# Shaping a minibinder against DsrE

The target is the sulfur reduction protein DsrE from the Terrabacteria group, possibly a single domain of it. Its binding site combines a strand near the end of the chain with neighboring helical and loop residues.

Target sequence: MKTLTMFLTTTPYAYENTHTAIQLARAALDKGYAVNLFASADGVHNFSRDQNPKGLPHASKEFAELMARGLRVELCGTCLNFRGIGADDFLPGAEPSSMKRLFGLMKLSDVFITLGS

Starting binder, 77 residues: GSEWEAAFTEGDKHYVYVLSVEDLDLLAELLKRGNVVVVVIIDEDEDPEEVAEEARRILAEKGPDFARNVVVVYREA

The binder's first strand runs alongside target residues D110 to T114, while its second helix faces target T20, L24, K31 and Y33. All structures and binding changes here are computed predictions, with no measurement to confirm them. Each trial is compared with the template, the best design so far, and its substitutions are carried forward only where stated.

## The first strand and the helices

Does the pair H14Y and V16T affect how the binder holds the target? It seems to: predicted binding weakens sharply. In the template, binder H14 only grazes the target, while V16 rests against target I113. The variant has no reliable placement, and this trial alone cannot separate the two substitutions.

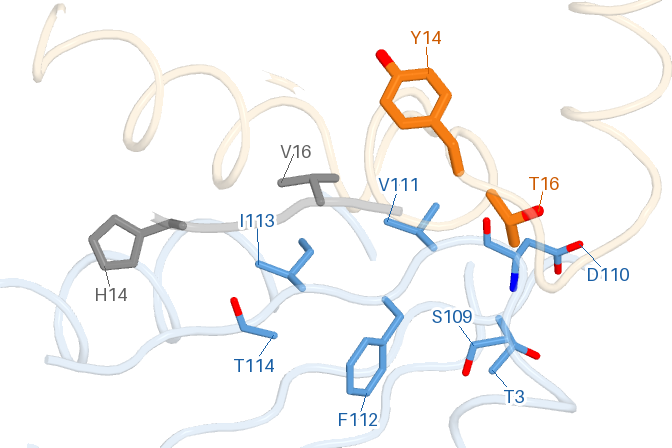
H14Y and V16T overlaid on the template's pose near target T3 and S109 to T114, with old side chains gray, new ones orange and target residues blue. These views use one predicted model apiece and draw its polar contacts as dashes; the description keeps to bonds found in a majority of the models.

Does R33F do anything to binding? Yes, it is predicted to weaken it. Binder R33 forms a salt bridge with target E16 and hydrogen bonds with target N17 and T20. A phenyl ring can do neither, which may be why the variant's position is uncertain.

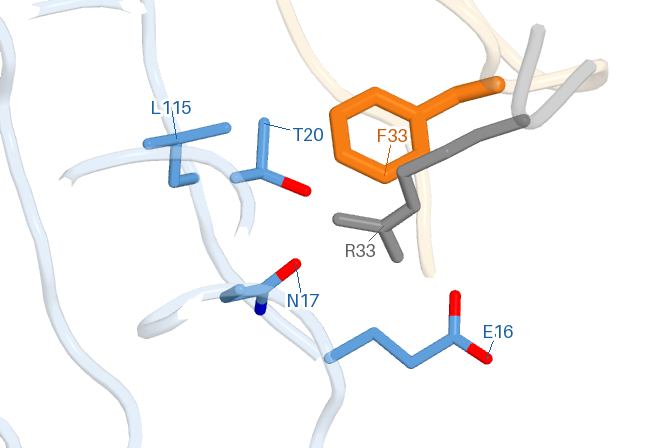
R33F beside target E16, N17, T20 and L115.

Is it fair to say that S2E outperforms the template? No, predicted binding is about level. Neither serine nor glutamate at this first-helix position keeps in touch with the target. Elsewhere, binder E5 gains a hydrogen bond to target S40 and binder F8 meets target F112, without evident benefit.

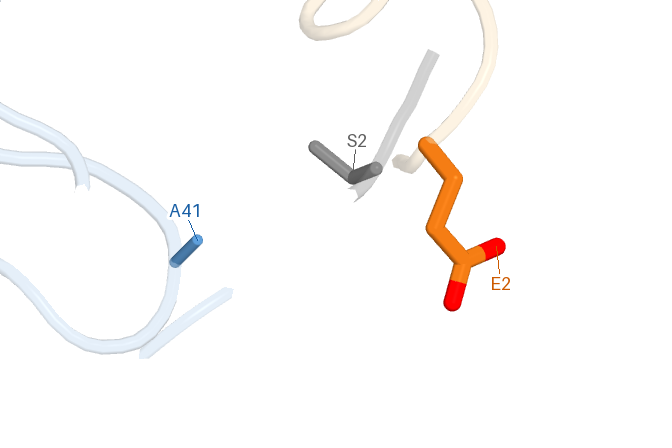
S2E with target A41.

If L26R is introduced, what happens to binding? It is expected to fall steeply. Binder L26, on the second helix, lies against target K31 and Y33, whereas the arginine variant finds no dependable fit. Leucine probably suits the aromatic ring and the lysine's hydrocarbon stem, while arginine brings a positive charge close to another.

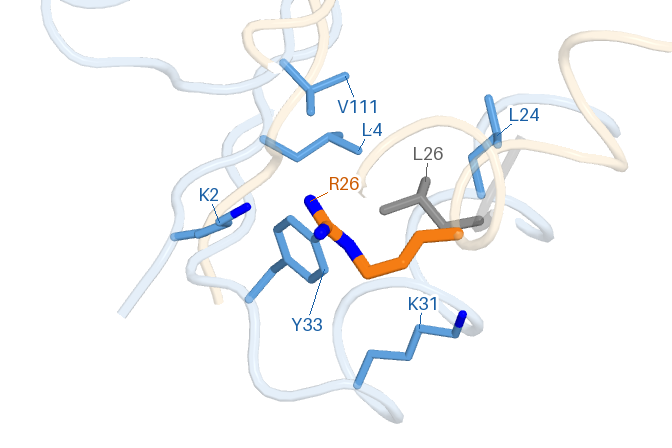
L26R overlaid on the template's pose among target K2, L4, L24, K31, Y33 and V111.

What is the verdict on D23A with L30K? Highly detrimental, by prediction. Binder D23 sits against target K2, Y33 and V111, making a salt bridge to the lysine and a hydrogen bond to the tyrosine. Binder L30 covers target T20 and L24. The variant cannot be placed with confidence, and the cause could be the lost polar bonds, a charge on a largely nonpolar patch, or both.

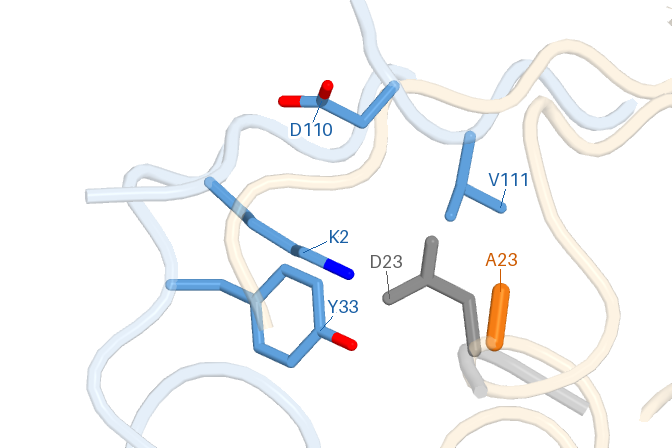
D23A overlaid on the template's pose near target K2, Y33, D110 and V111.

## The strand's ends and the polar rim

Should H14D be avoided? No, it boosts predicted binding and joins the template. Histidine only brushes target N17, T114, L115 and G116. Aspartate settles against target T114 and L115 and hydrogen bonds to the backbone of G116, although binder L26 loses its packing with target K31. A short hydrogen-bond acceptor seems well suited to the place where the target's strand becomes a loop.

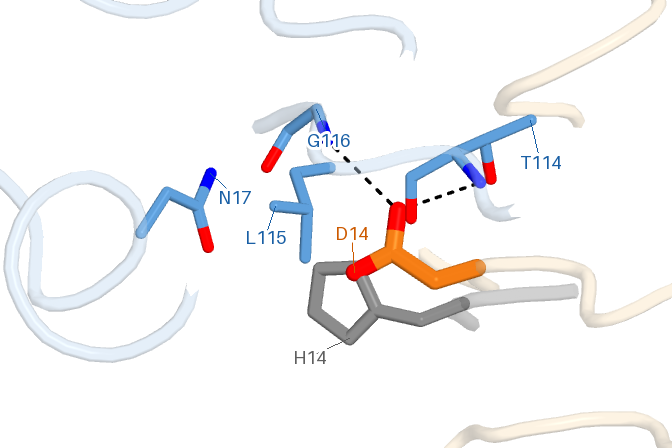
H14D beside target N17, T114, L115 and G116.

Does combining D25M and R33N affect binding? Apparently so: modelled binding is much weaker. In this template, binder D25 makes only glancing contact with target K31, while binder R33 hydrogen bonds to target N17 and T20. No trustworthy arrangement emerges for the variant. Asparagine may be too short to reach, and methionine removes a negative charge near the lysine, but neither effect is isolated.

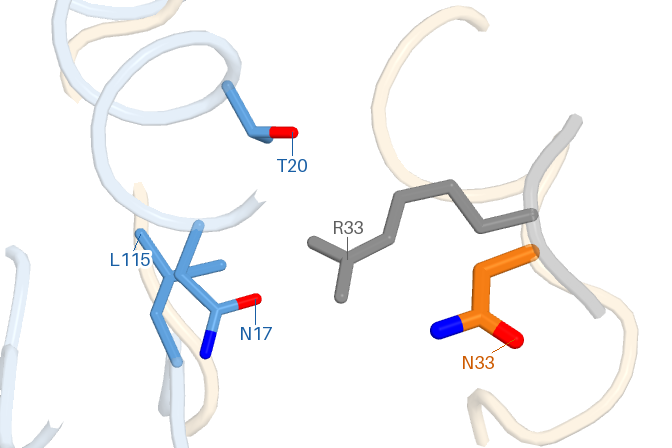
R33N overlaid on the template's pose near target N17, T20 and L115.

Does L19N make any difference? Yes, it lowers predicted binding. Binder L19, in the loop after the first strand, shares a backbone hydrogen bond with target D110 and also packs against it. Asparagine keeps that bond and adds one to the backbone of target S109, but loses the packing. Binder T9 also gains contact with target F7 and T9. Leucine's fit may be worth more than these additions.

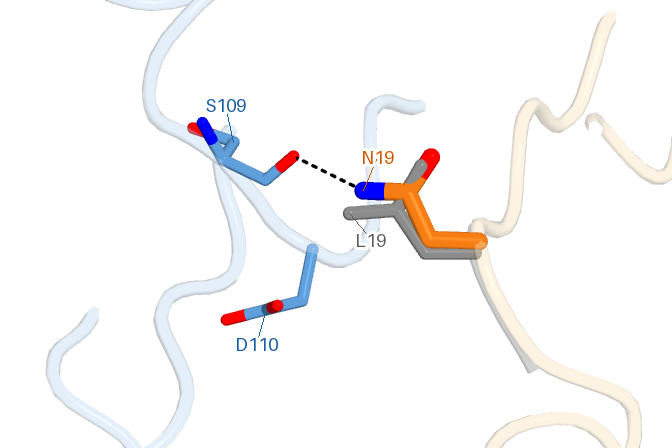
L19N beside target S109 and D110.

Is it correct that R33Q outperforms the template? No, computed binding is on par, so arginine stays. Glutamine keeps the hydrogen bond to target T20 but not the one to N17, while binder D14 gains packing and hydrogen bonds with target S117. Taken with the phenylalanine and asparagine variants, this suggests that reach and hydrogen bonding matter more here than charge.

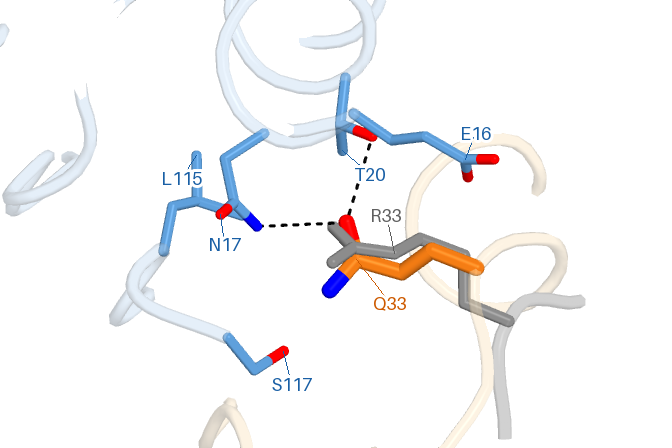
R33Q among target E16, N17, T20, L115 and S117.

## The center of the interface

What happens to binding if V16T is introduced alone? It decreases greatly in the prediction. Binder V16 presses against target I113, and the threonine variant has no convincing bound position. Threonine is similar in shape but swaps a methyl for a hydroxyl, so the likely cost is burying a polar group. This substitution could by itself account for the first trial's result, leaving the effect of H14Y unknown.

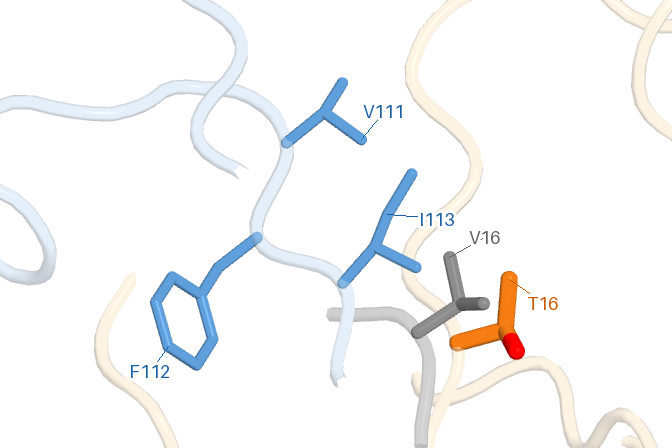
V16T overlaid on the template's pose near target V111, F112 and I113.

The verdict on E29P with L30V? Beneficial for predicted binding, and both enter the template. Binder E29 has no lasting contact at this stage, whereas proline leans on target Q23. Valine keeps leucine's contacts with target T20 and L24 and adds I113. Binder L26 also picks up target L24, while binder W4 loses target F103. The second helix may sit more snugly, but neither substitution can be credited alone.

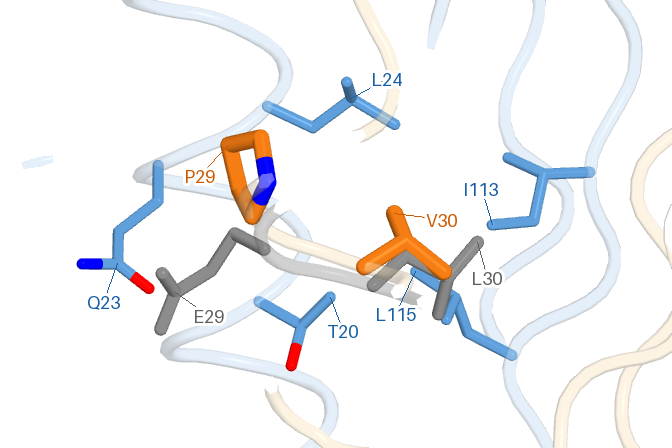
E29P and L30V among target T20, Q23, L24, I113 and L115.

Should Y15R be avoided? Yes, predicted binding drops a long way. Binder Y15 hydrogen bonds through its backbone to target T114, and the arginine variant cannot be reliably positioned. Arginine has the same backbone groups, so those bonds do not explain the loss. Tyrosine may help hold the binder's strand in shape.

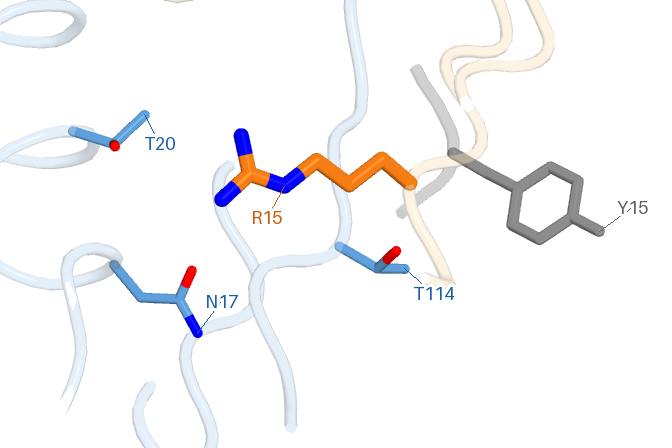
Y15R overlaid on the template's pose near target N17, T20 and T114.

## The first helix and the loops flanking the strand

Does F8A affect how the binder engages the target? It seems to: predicted binding improves, and the template takes on the alanine. Neither residue at this first-helix position contacts the target consistently. Binder D14 gains packing against target G116, so the effect is presumably indirect.

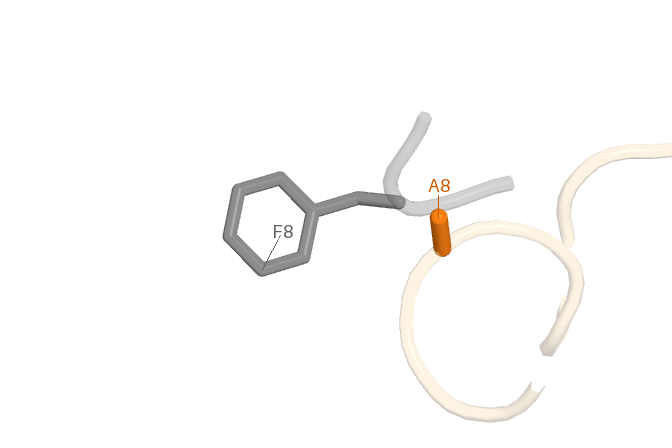
F8A, with the preceding binder overlaid on the variant's pose and no target residue near enough to draw.

Does G11P do anything at all? Yes, it weakens modelled binding. Both residues merely skim target S117, so the contacts offer no explanation. Proline may deny this binder loop a shape that flexible glycine allows.

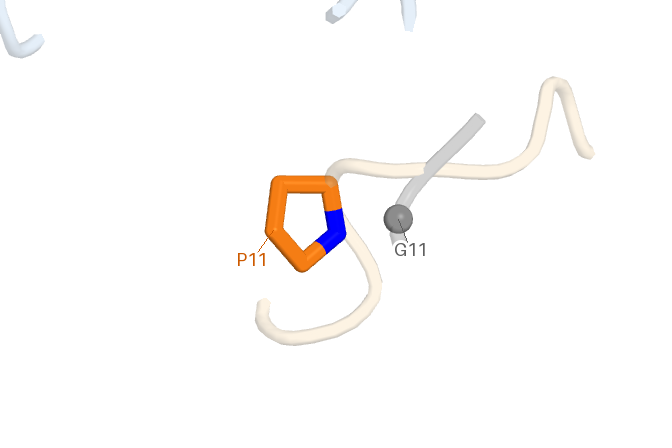
G11P, with the preceding binder overlaid on the variant's pose and no target residue near enough to draw.

Is it true that L19I with S20T outperforms the template? No, its predicted binding falls far short. Binder L19 holds target D110 through packing and a backbone hydrogen bond, while S20 scarcely reaches target K2. The variant's placement is unresolved. Both new side chains branch next to the backbone and might distort the loop, but their shares are unknown.

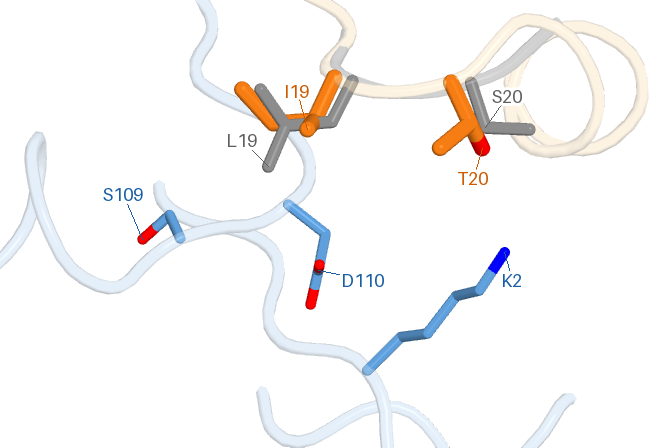
L19I and S20T beside target K2, S109 and D110.

If K13N is introduced, what becomes of binding? It is predicted to decrease. Binder K13 lightly touches target S117, and asparagine keeps no regular contact. Next door, binder D14 loses its packing with target G116 and its hydrogen bonds to S117, which suggests that lysine helps position the aspartate.

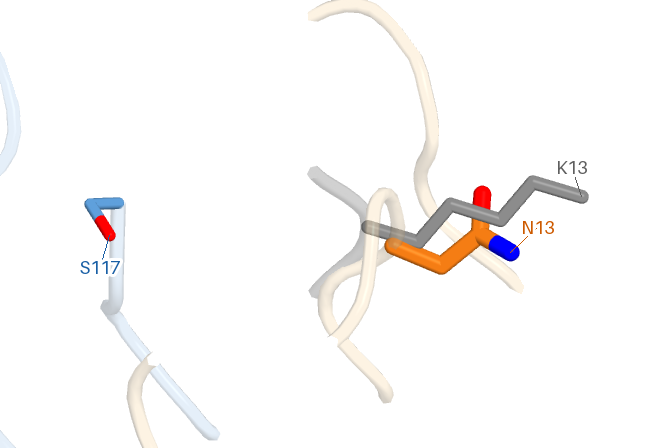
K13N beside target S117.

## The whole interface

The best design overall carries F8A, H14D, E29P and L30V, and is predicted to bind far better than the starting binder, with a confidently modelled interface.

Final binder: GSEWEAAATEGDKDYVYVLSVEDLDLLAPVLKRGNVVVVVIIDEDEDPEEVAEEARRILAEKGPDFARNVVVVYREA

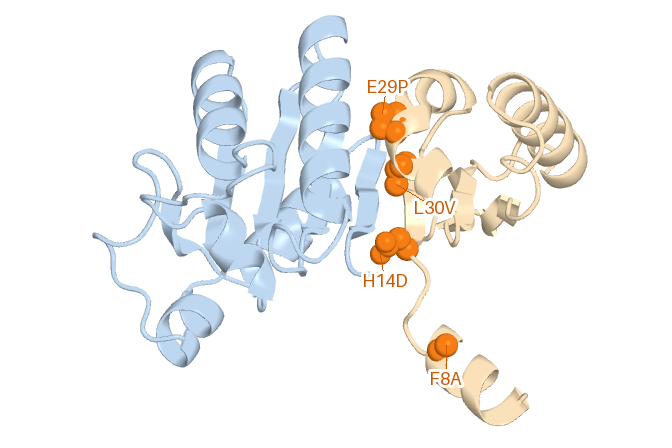
The final complex, with the target pale blue, the binder pale orange and the side chains that differ from the start as orange spheres.

The predictions favor a binder strand that pairs with the target's, with the backbones of binder Y15, Y17 and L19 bonding to target T114, F112 and D110 respectively. They prefer tyrosine at binder position 15, nonpolar valine at 16 against target I113, and leucine at 19. Aspartate at 14 adds hydrogen bonds to target T114, G116 and S117.

On the second helix, the favored design sets acidic E22 and D23 against target K2, and D25 against target K31. Nonpolar L26 meets target K31 and Y33, while the compact pair P29 and V30 meets target Q23 and T20. Binder position 33 suits a long hydrogen-bonding side chain, arginine or glutamine. Away from the main contacts, the predictions favor binder A8, G11 and K13.

They disfavor threonine at binder position 16, arginine at 15 or 26, phenylalanine at 33, proline at 11, and asparagine at 13 or 19. D23A with L30K, D25M with R33N, and L19I with S20T are disfavored as pairs, with their individual effects unresolved.